User: Which surface of FlgN, a flagellar protein from Bacillaceae, does this 64-residue minibinder cover?

Target: MSSQTLIEAMETLLDLHQQLLAMTIEKTEVLQKNDIETLSKMIREEQKVLTAIQVAEQKREKASLLITNQKEATVSDILKELEDAQQERLSELQIALIQVLGELQEANALNQQLLQYSLQFVNMNLDLLTPEQELPNYTKEQGTINPYSEQKRSMFDSQA

Starting binder: SKDEEREEEESAQFAKLLILRALASGKKLTKKEIEEIVETGIEFGEVSVRITRLRENYRIAFLQ

In silico complex, binder last:
């Protein structure tokens, strides 16, 4: 009974991570199109999936504790308590989850790089033209926009 | 905490990148549009950090 609960939590975790991976891969195209509205909607969906993962992980942790009486049981510790069919299923789920996590990390890193590379290409184009930086002097209450941009001094000297 | 300060700095960097990218496209932006882009950039950074940390969540107990 506790072992079946563990397997179901693992299946939920795998499904949720696969959903997140698909969304993370789709986000790459949205970033390439510079579609901020779609990006915002996708991020909200990703946040919901991430929250569901936290819930499913809590269920997995509770089931592991019930099976092993260990708060920090490894998969190896859990396998010792399972019947052969459940051992095989858990091992399959572990391998699949490790693979999806690796793919998630790669897709996530690509999306971060796309923004950084896009900025690099924009800066190169601005250097080829007489640059005039019109960064808005609007500061959100969160303080994310700097009215004294890191290039403001250099650009003002150029304009003068 | 140190982790919170790093996450805020990383989120701010992604918001800054999104704003600079939008401005470089030559669009004139309203105050509301700027606020939306900033919020999206912050949320992008937060999601990116949470995804990065998924493997860490399993490291000690589960994936050994």
């Amino acid at each position: 009974m506790s072992s079946q609960t563990l397997i179901e939590a693992m299946e939920t975790l795998l499904d949720l991570h696969q959903q997140l991976l698909a969304m993370t891969i789709e986000k790459t195209e949205v970033l390439q199109k510079n579609d901020i509205e779609t990006l915002s909607k996708m991020i909200r969906e990703e946040q919901k999936v991430l929250t569901a993962i936290q819930v499913a992980e809590q269920k997995r942790e509770k089931a592991s504790l019930l099976i092993t009486n260990q708060k920090e049981a490894t998969v190896s510790d859990i396998l010792k308590e399972l019947e052969d069919a459940q051992q095989e299923r858990l091992s399959e789920l572990q391998i699949a989850l490790i693979q999806v996590l690796g793919e998630l990390q790669e897709a996530n890193a690509l999306n971060q790089q796309l923004l950084q590379y896009s900025l690099q290409f924009v800066n190169m184009n601005l250097d080829l033209l007489t640059p005039e930086q019109e960064l808005p002097n609007y500061t959100k209450e969160q303080g994310t926009i700097n009215p004294y941009s890191e290039q403001k001094r250099s650009m003002f000297d150029s304009q003068a | 905490s140190k982790d919170e300060e790093r996450e805020e700095e990383e989120s701010a960097q992604f918001a800054k990148l999104l704003i600079l990218r939008a401005l470089a496209s030559g669009k004139k932006l309203t105050k509301k549009e700027i606020e939306e882009i900033v919020e999206t950039g912050i949320e992008f950074g937060e999601v990116s950090v949470r995804i990065t940390r998924l493997r860490e969540n399993y490291r000690i107990a589960f994936l050994q």

Reply: It covers a long, mostly helical surface. The binder's first helix lies over target Leu39, Leu115 and Leu119, its second runs from target Ile36 past Ile43 to Leu50 and Leu101, and its tail reaches target Met10 and Val75. All structures and binding changes here come from a model's assessment of each variant's interface, not from measurement.

User: What does R21S do to the binder?

Reply: Arg21, in the first helix, hydrogen-bonds to target Asn34 and the Leu31 backbone, and touches Leu115 and Ser118. Predicted binding is about the same, so the start remains the parent, the best design so far. Serine only grazes target Asn34 and Val122, but the binder shifts and its Glu10 bonds to target Gln112, which may compensate.

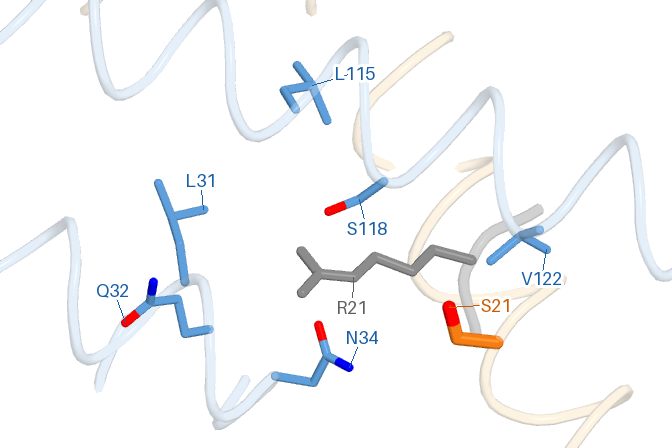
R21S, with the old side chain gray, the new one orange, and target residues including Leu31, Asn34 and Ser118 blue. Only one of the repeated predictions is pictured each time, with dashes for its possible hydrogen bonds; a bond that most other predictions lack is treated as absent in the text.

User: And A61T?

Reply: Ala61, in the tail, just brushes target Ala73. This design ranks far lower and is dropped. The model cannot place it reliably, so there are no contacts to explain the loss. Possibly threonine, which branches next to the backbone, disturbs the tail's shape.

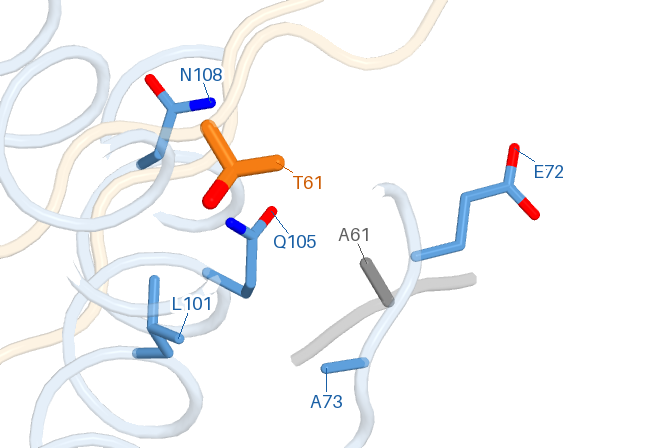
A61T laid onto the parent's pose, near target Glu72 and Ala73.

User: What about S48N with A61N?

Reply: Ser48, in the second helix, bonds through its backbone to target Asn108 and touches Gln112, while binder Ala61 makes only that marginal contact. The pair ranks level with the parent. In a shifted pose, Asn48 adds hydrogen bonds to target Asn108 and Gln112, and binder Asn61 grazes target Thr74. Position 61 can therefore hold something larger than alanine, at least in this pairing.

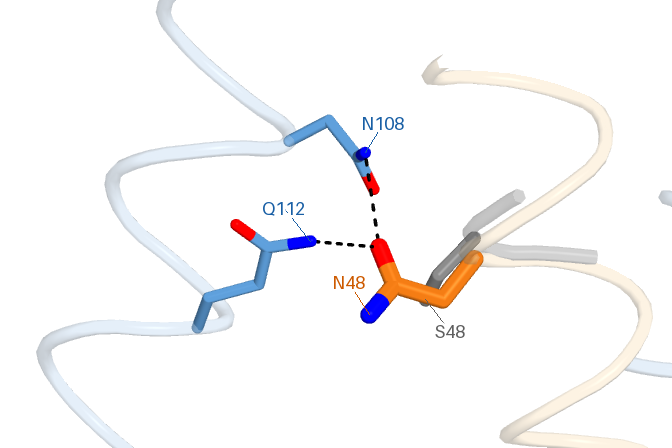
S48N beside target Asn108 and Gln112.

User: How does L54Y fare?

Reply: Leu54 rests against target Leu50 and Leu101. Predicted affinity is essentially unchanged. The binder shifts and tyrosine meets target Ile53 instead, apparently trading one hydrophobic contact for another.

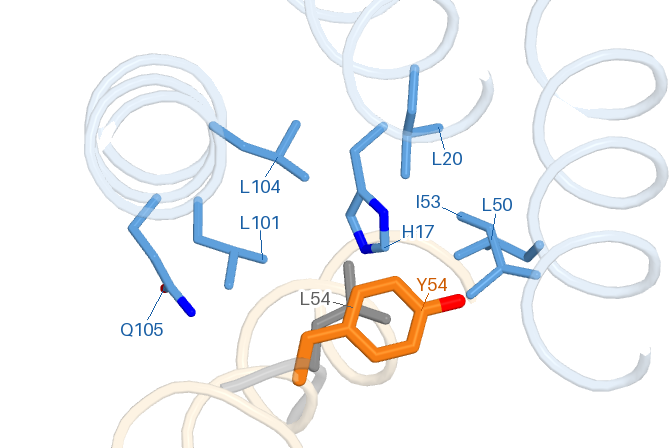
L54Y among target Leu50, Ile53 and Leu101.

User: What happens with L23M?

Reply: Leu23, in the first helix, has no consistent contact with the target. The ranking holds steady. The pose moves, but methionine hardly reaches target Thr130, suggesting a peripheral position.

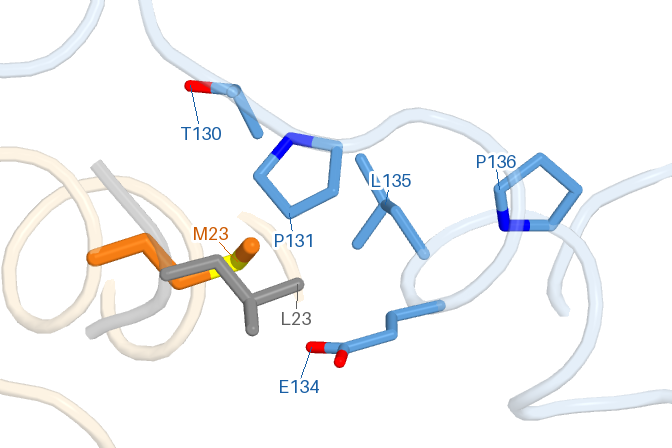
L23M near target Thr130 and Pro131.

User: And R50Y?

Reply: Arg50 lies against target Leu50 and hydrogen-bonds to Gln54. Predicted binding is similar. Tyrosine keeps the leucine contact and loses the bond, while a shift gives binder Ser48 new bonds to target Asn108 and Gln112, perhaps balancing the loss.

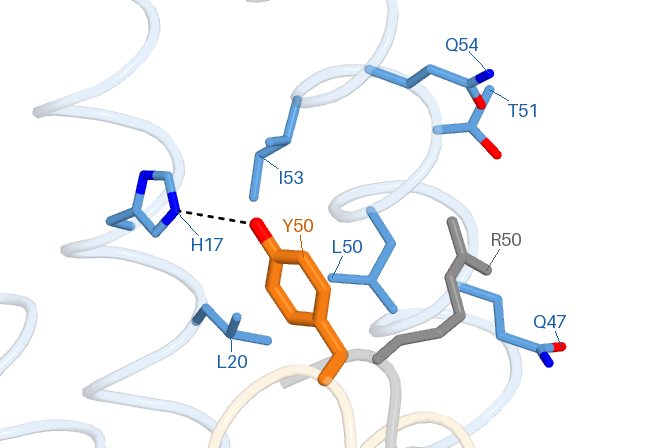
R50Y beside target Leu50 and Gln54.

User: What does T40W do?

Reply: Thr40, in the second helix, touches target Ile36, Leu39 and Ser40. The design ranks alongside the parent, which is still the start. Tryptophan retains target Ile36 and Ser40 as the binder shifts, so its bulk seems to be accommodated without filling anything useful.

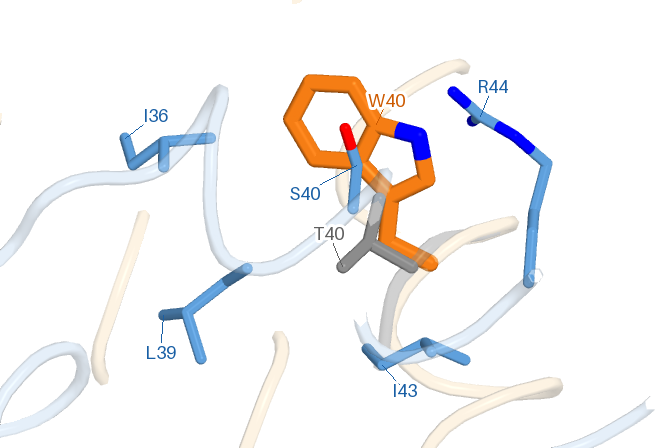
T40W against target Ile36, Leu39 and Ser40.

User: What about L18M with E46H?

Reply: Leu18 contacts target Leu39 and Leu115, and binder Glu46 skims target Gln47. Predicted binding is stronger, and this design becomes the parent. Met18 touches the same leucines, while His46 has no stable partner. Binder Arg21 gains a bond to target Ser118, and binder Arg50 loses its bond to target Gln54. Flexible methionine may fit the leucines better, but neither mutation appears alone, so neither can take the credit.

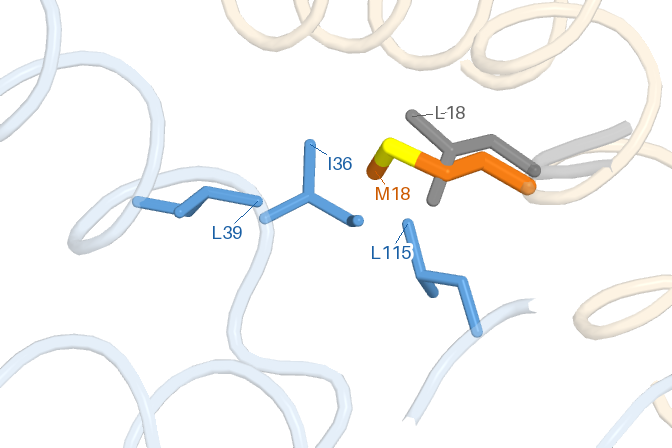
L18M among target Ile36, Leu39 and Leu115.

User: And L17M on that parent?

Reply: Leu17 sits against target Leu115, Gln116 and Leu119. Predicted affinity stays about where it is. Methionine keeps the same partners, so either hydrophobic side chain seems to serve.

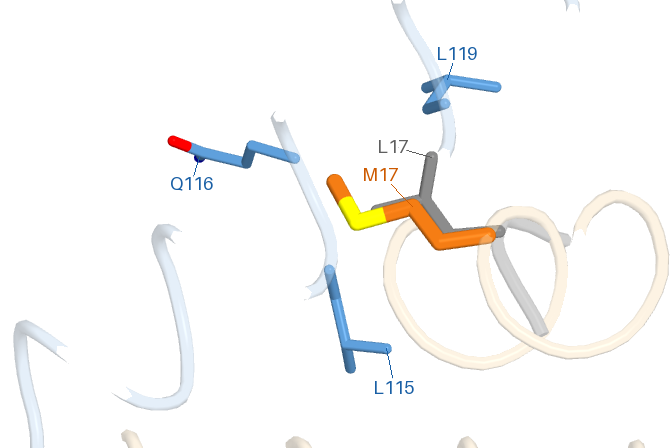
L17M against target Leu115, Gln116 and Leu119.

User: How about E36S?

Reply: Glu36, in the second helix, only brushes target Ile36. The rank is much the same. Serine's contact is equally faint, so this position probably contributes little.

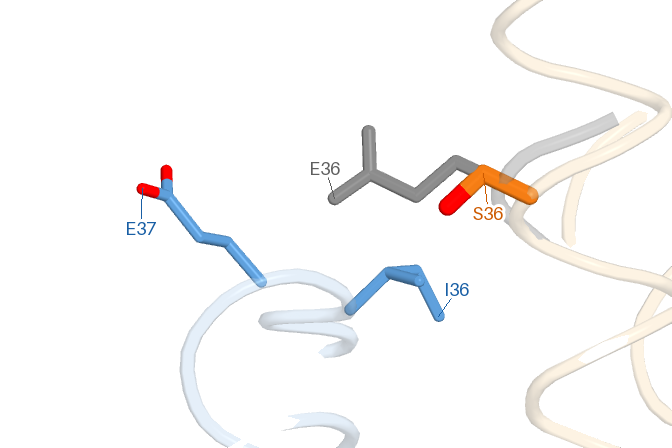
E36S near target Ile36 and Glu37.

User: What does V47T do?

Reply: Val47, in the second helix, touches target Glu46, Gln47 and Leu50. This design ranks higher and is carried forward. Threonine keeps only the contact with target Glu46. Elsewhere, binder Glu10 gains a bond to target Gln112, and binder Gln13 meets target Leu115 as binder Met18 leaves it. Threonine resembles valine in shape but carries a hydroxyl, which may suit the acidic neighbour, although no hydrogen bond is seen there. The rearranged first-helix contacts could matter too.

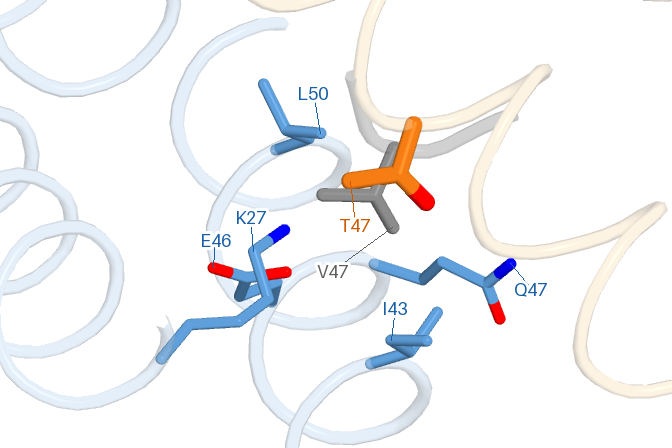
V47T beside target Glu46, Gln47 and Leu50.

User: And F44V with R55P?

Reply: Phe44 nestles among target Lys27, Leu31, Ile43 and Leu115, while binder Arg55 grazes target Leu101 and Gln105. Predicted binding is far weaker, so the parent stands. Valine touches just target Leu39 and Ile43, and proline rests on target Leu101 and Gln105. Valine probably underfills the ring's space, and proline, lacking a backbone amide hydrogen, may disrupt the second helix. Either or both could be responsible.

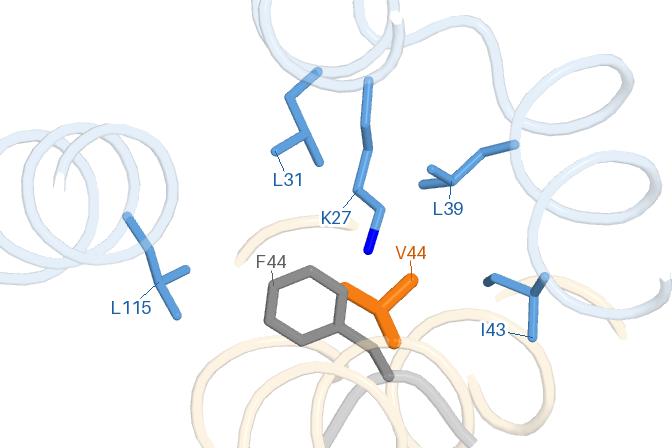
F44V among target Lys27, Leu31, Leu39, Ile43 and Leu115.

User: What happens with E39K?

Reply: Glu39, in the second helix, makes no lasting target contact. Predicted affinity is lower, and the mutation is left behind. Lysine puts a positive charge close to target Arg44, so repulsion is a likely cause. Binder Glu10 also loses its bond to target Gln112.

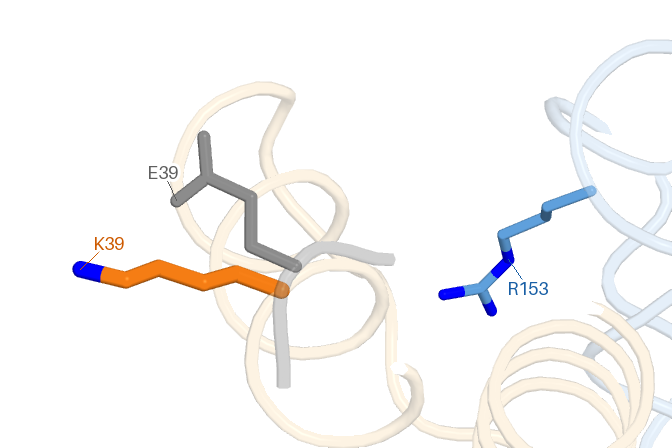
E39K shown with target Arg153.

User: How does E10L fare?

Reply: Glu10, in the first helix, lies against target Gln112 and hydrogen-bonds to it. Predicted affinity is higher, making this the new parent. Leucine keeps the packing, while binder Arg6 now bonds to target Gln112 and binder Ser48 ceases to. The backbone of binder Ile51 also gains a bond to target Gln105. Leucine may cover the glutamine's nonpolar stem while arginine satisfies its polar tip.

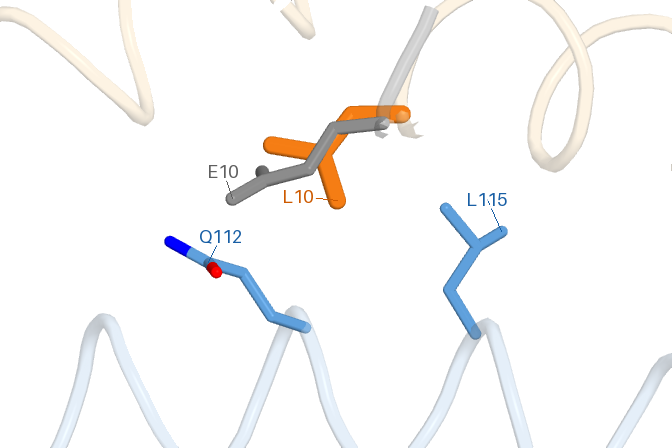
E10L beside target Gln112 and Leu115.

User: What about M18F with R21Y?

Reply: Met18 now touches target Asn34 and Ile36, with a backbone bond to Asn34. Binder Arg21 bonds to target Ser118 and the Leu31 backbone. The pair ranks about equal to the parent and is not kept. Phenylalanine spreads over target Leu31, Asn34, Ile36 and Leu39, and tyrosine meets Asn34 and Val122. Broader packing plausibly offsets the lost hydrogen bonds.

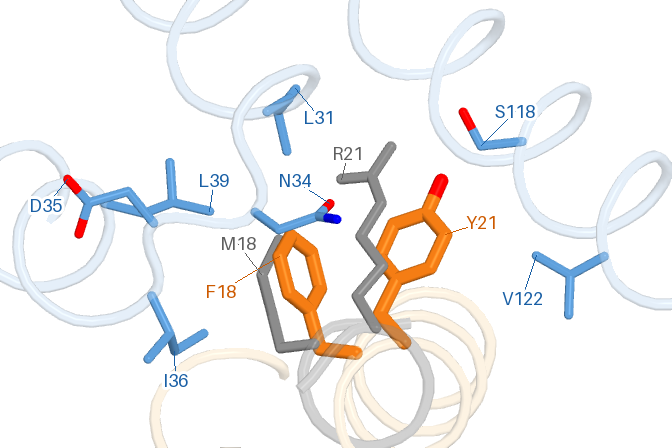
M18F and R21Y among target Leu31, Asn34, Ile36, Leu39 and Val122.

User: And I51V?

Reply: Ile51 contacts target Leu20, Leu50, Leu104 and Asn108, and its backbone bonds to target Gln105. Predicted binding hardly changes. The shorter valine loses only target Leu20, suggesting that contact is dispensable.

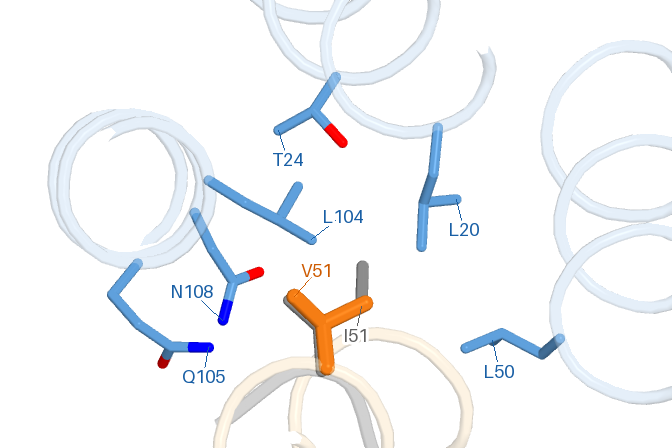
I51V among target Leu20, Leu50, Leu104 and Asn108.

User: What does Y58S do?

Reply: Tyr58, in the tail, touches target Leu13, His17, Glu57 and Leu101, and hydrogen-bonds to His17. The design ranks about the same. Serine merely skims target Leu97 and Leu101, and although binder Leu17 picks up target Val122, the contacts do not explain why losing the ring costs so little.

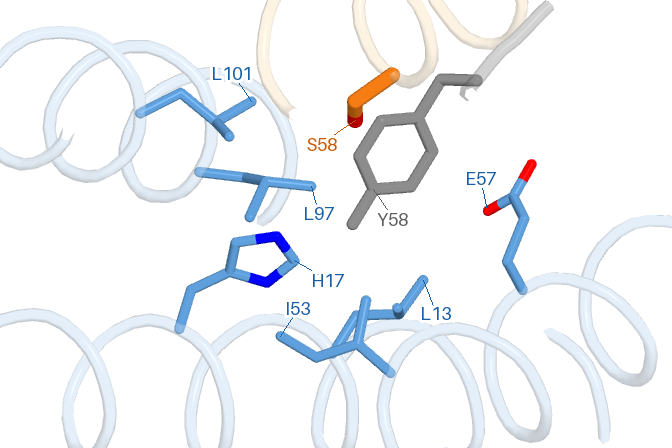
Y58S near target Leu13, His17, Glu57 and Leu101.

User: Which design ranks highest overall?

Reply: The one carrying E10L, L18M, E46H and V47T. It ranks far higher than the start, and its interface is predicted with confidence.

Final binder: SKDEEREEELSAQFAKLMILRALASGKKLTKKEIEEIVETGIEFGHTSVRITRLRENYRIAFLQ

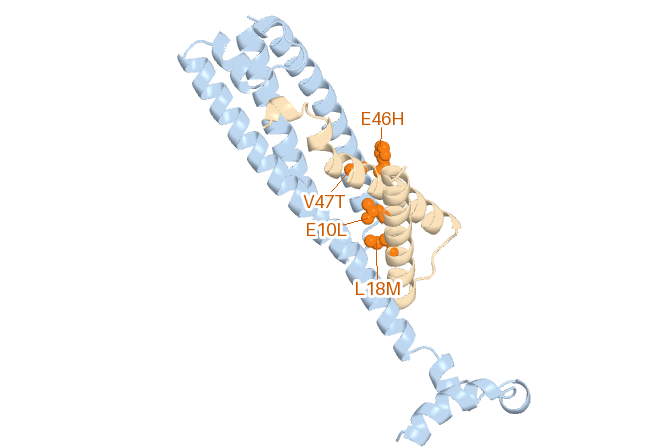
The final complex, with the target pale blue, the binder pale orange and the side chains that differ from the start as orange spheres.

User: What does this target want from a binder?

Reply: The predictions favor a hydrophobic face with polar contacts around it. On the first helix, binder Phe14, Leu17, Met18 and Leu20 cover the target patch around Ile36, Leu39, Leu115, Leu119 and Val122. On the second, binder Phe44 sits by target Leu31 and Ile43, and isoleucine or valine at position 51 meets target Leu50 and Leu104. Binder Ser48 and Thr52 hydrogen-bond to target Asn108, and binder Glu43 and Arg59 form salt bridges with target Arg44 and Glu72. Several of these roles rest on modelled contacts alone.

Single mutations support leucine at binder position 10, against target Gln112, and threonine at 47, beside target Glu46. Binder Met18 and His46 are supported only as a pair. Binder positions 21, 50, 54 and 58 tolerate the replacements tried, despite their contacts.

The predictions disfavor a positive charge at binder position 39, near target Arg44, as well as threonine at 61 and the combination of valine at 44 with proline at 55.